Reshaping a minibinder for an OmpR/PhoB-type protein

The starting design is a helical minibinder of 69 residues with a tail rich in aromatic side chains. It rests two helices against its target, an OmpR/PhoB-type domain-containing protein from Alphaproteobacteria, and lays the tail along one of the target's loops. All structures and outcomes here are computed predictions, and none is a measurement of binding.

Target sequence: MRIAIIGGTTLLKCALEQVPSLKSFNIEFFEESGIISGHPDLCIFNEVIPQTVKDNQIVISAKFKADLSKPFKLISLVELIIDKLNQKIYAINKVKFFPSKRTLELEGNIIILTEKEAKLILYLVNNYPRGIPKSELLKEIWEYSTGTETSTVEVHLSRLKQKLIESSFPDFLTYKNKFLYIEI

Starting binder: GMSYEEKLKEILKLVKENKYAEAQEIINSLSPEEAKKMDEFLEELQKEDGEIFMKIMKIIAKGYFYFVQ

The binder's third and fourth helices cover a helical patch on the target that includes Leu11, Cys14, Ala15 and Gln18. The tail follows the target from Lys70 to Ile75, held by backbone hydrogen bonds and side-chain packing. Each step makes one or more substitutions in the reference, the best design so far.

The first step, Phe65→Val, scores far below the reference. Phe65 sits in the tail, where its backbone hydrogen-bonds to the target's Leu74. Valine could in principle make the same bond, yet the variant has no reliable bound pose, suggesting that the ring helps position the tail.

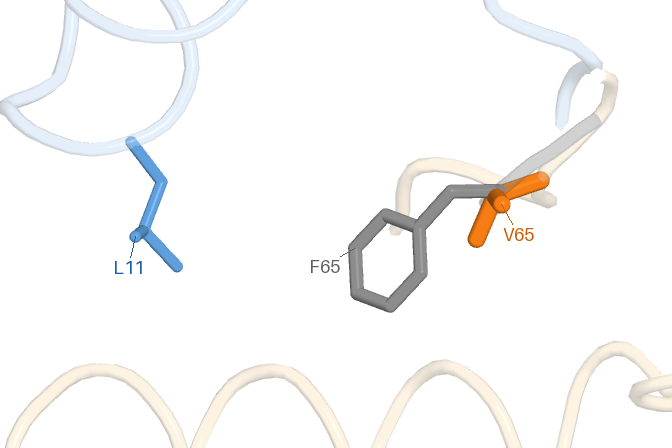
Phe65→Val near the target's Leu11, with the old side chain in gray, the new one in orange and target residues in blue. Here and below, any dashes link polar atoms that lie close in one sampled model; the text goes by what most predictions agree on, which may be fewer bonds.

Phe67→Leu is predicted to be very harmful. The original ring nestles among the target's Leu11, Leu12, Ala15, Phe72 and Leu74, while its backbone bonds to Phe72. With leucine, no convincing complex emerges. Though still hydrophobic, it probably cannot fill this hollow as a broad, flat ring does.

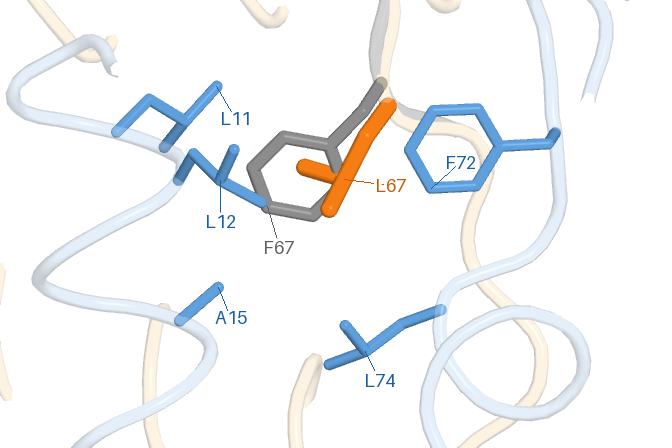
Phe67→Leu among the target's Leu11, Leu12, Ala15, Phe72 and Leu74.

Together, Asp39→His + Leu42→Glu + Gly63→Ala score far below the reference. Binder positions 39 and 42 lie against the target's Leu11, and Gly63 makes backbone bonds to the target's Leu74 and Ile75. The variant's placement is uncertain. A charge beside a leucine could be costly, as could a methyl group near those bonds, but the effects cannot be separated.

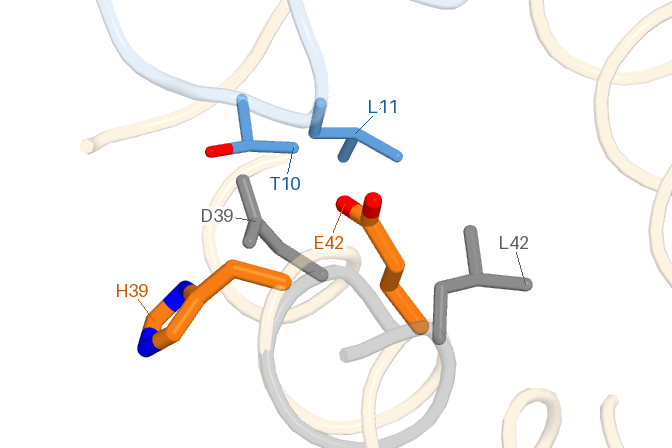
Asp39→His and Leu42→Glu by the target's Thr10 and Leu11, with the variant overlaid on the earlier pose.

Leu42→Glu + Phe65→His + Phe67→Leu is predicted to do severe harm, and yields no dependable pose. It makes two hydrophobic positions polar and removes the ring from the hollow. Since Phe67→Leu alone is already so damaging, we learn little about the other two.

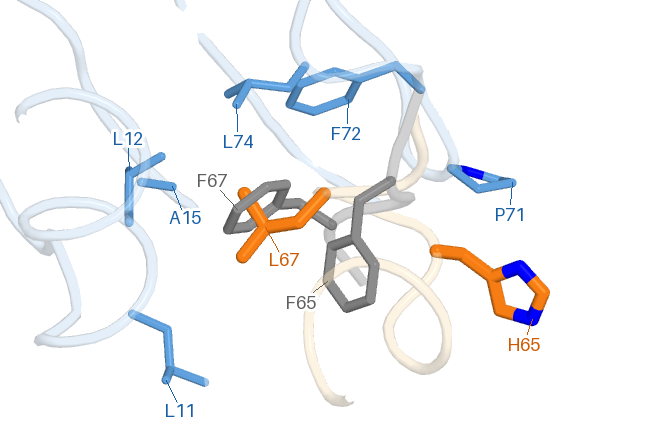
Phe67→Leu and Phe65→His with the target's Leu11, Leu12, Ala15, Pro71, Phe72 and Leu74.

Met57→Val scores above the reference and is carried forward. From the fourth helix, methionine reaches the target's Leu11, Cys14 and Ala15, whereas valine touches only the latter two. The binder's Phe65 now meets Leu11, its Tyr64 meets Lys73, and its Ala61 moves from Gln18 and Val19 to Ala15, although Gly63 loses its bond to Leu74. The shorter side chain may give its neighbors room to settle.

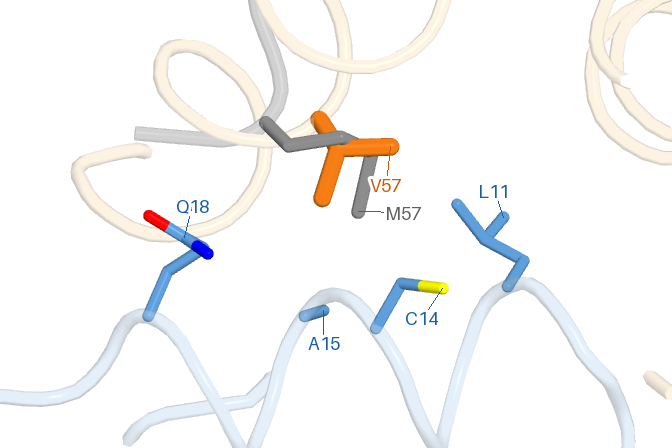
Met57→Val facing the target's Leu11, Cys14, Ala15 and Gln18.

Next, Tyr66→Ile is predicted to be harmful. This tail tyrosine lies against the target's Pro71 and Lys73, and isoleucine keeps only the proline contact. The binder's Phe67 also loses touch with Ala15. A short, branched side chain seems less able to span this stretch of loop.

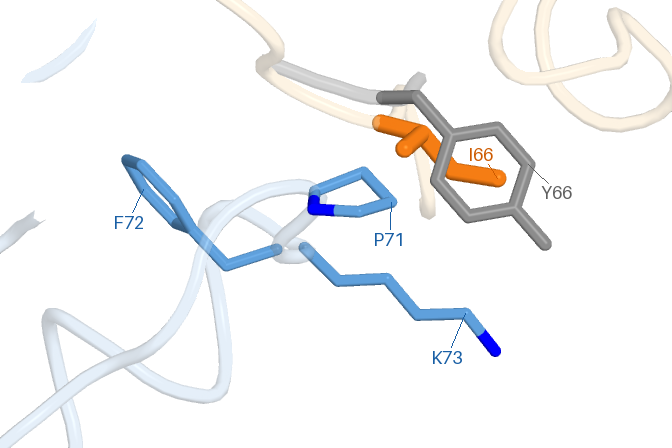
Tyr66→Ile alongside the target's Pro71, Phe72 and Lys73.

Tyr66→Phe scores far below the reference. The new ring leaves the target's Pro71 and Lys73 and merely grazes Phe72, while the binder's Phe65 and Ala61 lose their contacts with Leu11 and Ala15, respectively. Aromatic character alone is apparently not enough. The hydroxyl may suit a partly exposed site, though no hydrogen bond from it is evident.

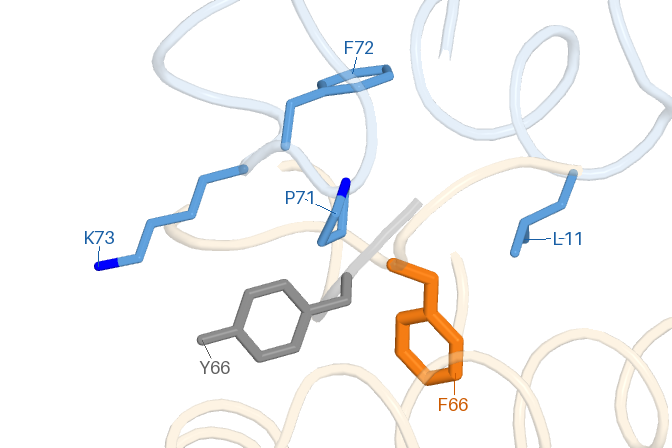
Tyr66→Phe with the target's Leu11, Pro71, Phe72 and Lys73.

Phe67→Leu, now made alongside Val57, is predicted to be very harmful. Phenylalanine still fills the hydrophobic hollow in the reference, and leucine again leaves the complex without a trustworthy pose. The repacking around valine does not appear to make the ring dispensable.

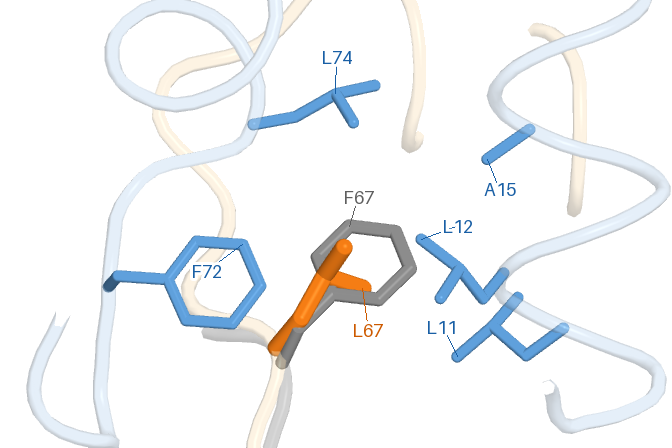
Phe67→Leu beside the target's Leu11, Leu12, Ala15, Phe72 and Leu74.

With Pro32→Leu, the design scores below the reference. Either side chain touches the target's Pro71 from the binder's third helix, but elsewhere Asp39 and Phe65 part from the target's Leu11, and Val68 from its Pro71. Proline's compact, rigid ring at the start of the helix may keep these parts aligned.

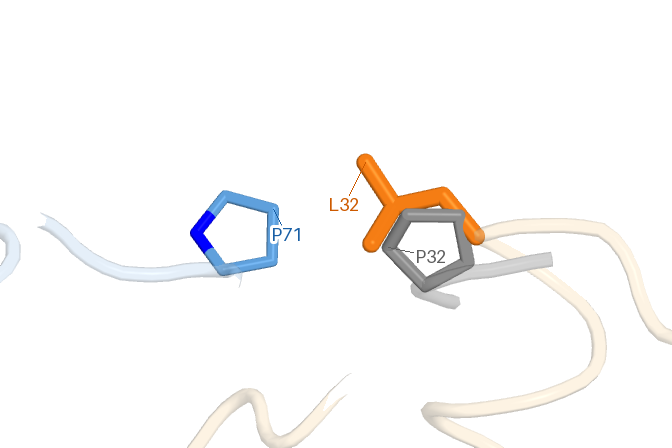
Pro32→Leu next to the target's Pro71.

Asp39→Glu is predicted to be harmless but no real help, so the reference stands. Glutamate keeps the negative charge and the contact with the target's Leu11, while the binder's Val68 slips off Pro71. There seems to be room here for an extra methylene.

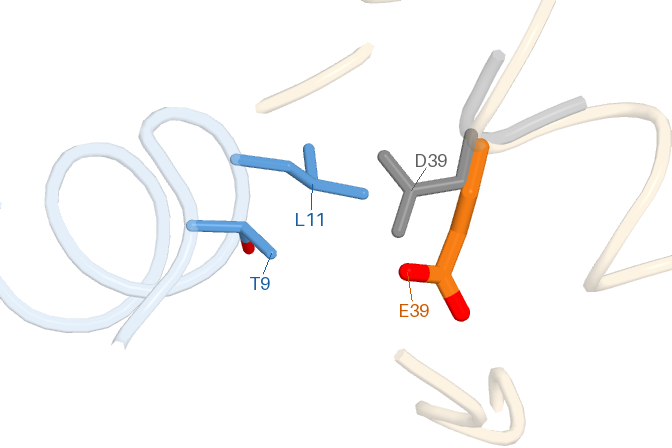
Asp39→Glu near the target's Thr9 and Leu11.

Lys58→Leu scores far below the reference. Both residues lean on the target's Gln18 from the fourth helix. The binder's Ala61 and Tyr64 pick up contacts with Gln18 and Ile75, but its Phe65 loses Leu11 and its Phe67 loses Ala15. A flexible, charged side chain may suit the polar glutamine better, although the contacts hardly explain so large a drop.

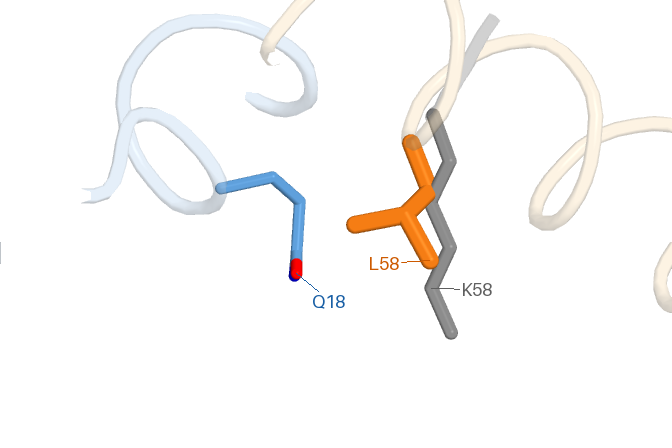
Lys58→Leu against the target's Gln18.

Tyr64→Gly is predicted to be helpful and joins Val57 in the new reference. At the start of the tail, tyrosine rests on the target's Lys73, which glycine only brushes. The contacts do not account for the gain. Perhaps glycine's backbone freedom eases the turn out of the helix.

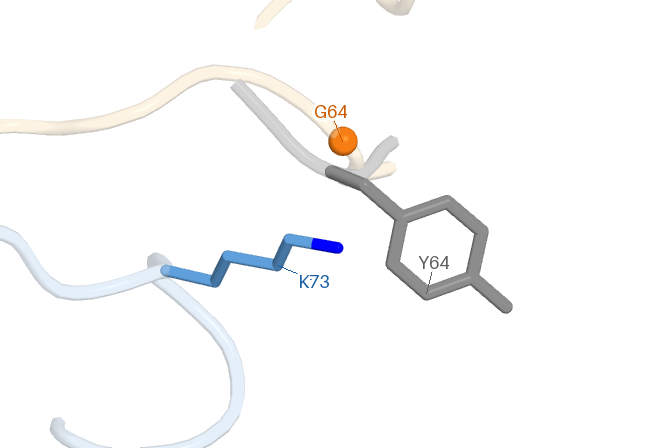
Tyr64→Gly beside the target's Lys73.

Phe65→Gln scores far below the reference. It trades packing on the target's Leu11 for a hydrogen bond to Lys73. The binder's Ile60 also leaves Leu11, while its Phe53 arrives there and its Gln46 reaches Thr10. Taken with the valine result, this suggests that position 65 needs a large hydrophobic side chain, for which a new polar bond is poor compensation.

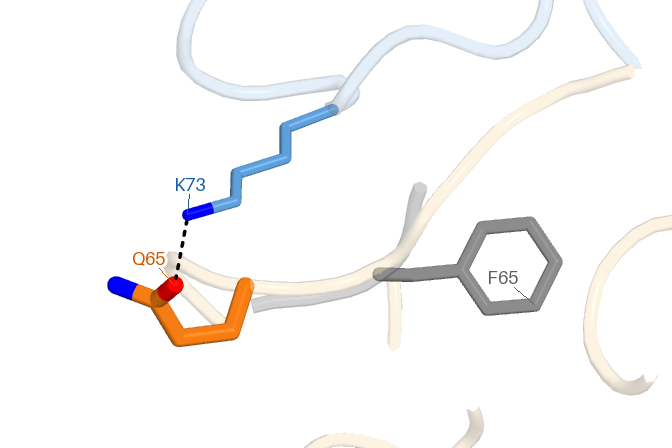
Phe65→Gln near the target's Lys73, with the old binder overlaid on the new pose.

The combination Gln24→Ser + Phe67→Tyr + Gln69→His scores above the reference and replaces it. Position 24, in the second helix, has no lasting contact with the target before or after. Tyr67 lies along the target's Pro71, Phe72 and Lys73, outside the hollow that phenylalanine filled. His69 keeps the backbone bond to the target's Lys70, drops the one to Asn46 and adds packing on Pro71.

The pose shifts, and the tail appears to slide by one residue. The binder's Gly64 now bonds to the target's Leu74 and Ile75, as Gly63 did at the start, while Ile60 and Phe65 leave Leu11. Tyrosine's hydroxyl may favor the more exposed position, but no single substitution can be credited.

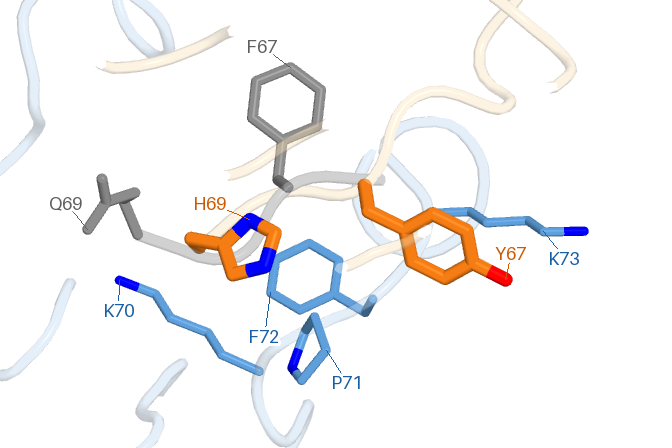
Phe67→Tyr and Gln69→His along the target's Lys70, Pro71, Phe72 and Lys73, with the old binder overlaid on the new pose.

In this arrangement, Tyr66→Phe is predicted to be harmful. Both residues make a backbone bond to the target's Leu74, but the binder's neighboring Phe65 loses its contact with Lys73. Every replacement tried here lacks the hydroxyl, which hints that it matters, though the contacts do not show how.

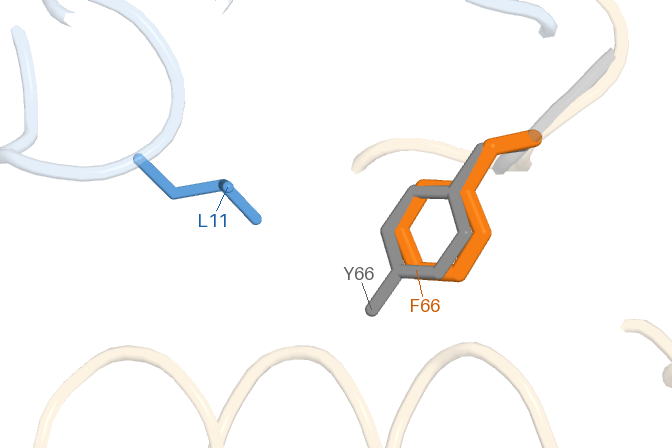
Tyr66→Phe near the target's Leu11.

The best design overall carries Gln24→Ser + Met57→Val + Tyr64→Gly + Phe67→Tyr + Gln69→His. It scores far above the starting design, and its interface is predicted with confidence.

Final binder: GMSYEEKLKEILKLVKENKYAEASEIINSLSPEEAKKMDEFLEELQKEDGEIFMKIVKIIAKGGFYYVH

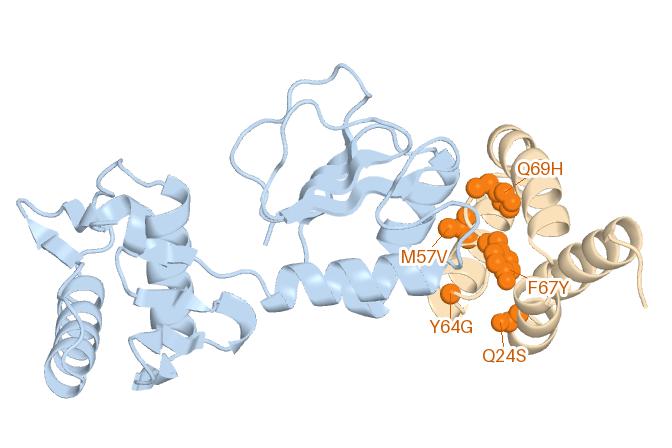
The final complex, with the target in pale blue, the binder in pale orange and side chains that differ from the start as orange spheres.

On the target's helical patch, the predictions favor compact hydrophobic residues, with the binder's Val57 over Cys14 and Ala15, and its Ala61 against Ala15, Gln18 and Val19. The binder's Leu42 and Asp39 cover Leu11, with glutamate tolerated at 39, while its Phe53 and Met54 meet Cys14 and Gln18. Proline is preferred at binder position 32, opposite the target's Pro71.

Along the target's Lys70 to Ile75, they favor a tail that pairs backbone to backbone through Gly64, Tyr66, Val68 and His69, with the rings of Phe65 and Tyr67 lying on the target's loop. They argue against valine or glutamine at binder position 65, isoleucine or phenylalanine at 66, and leucine at 32, 58 or 67, bearing in mind that most of these were tried before the tail shifted.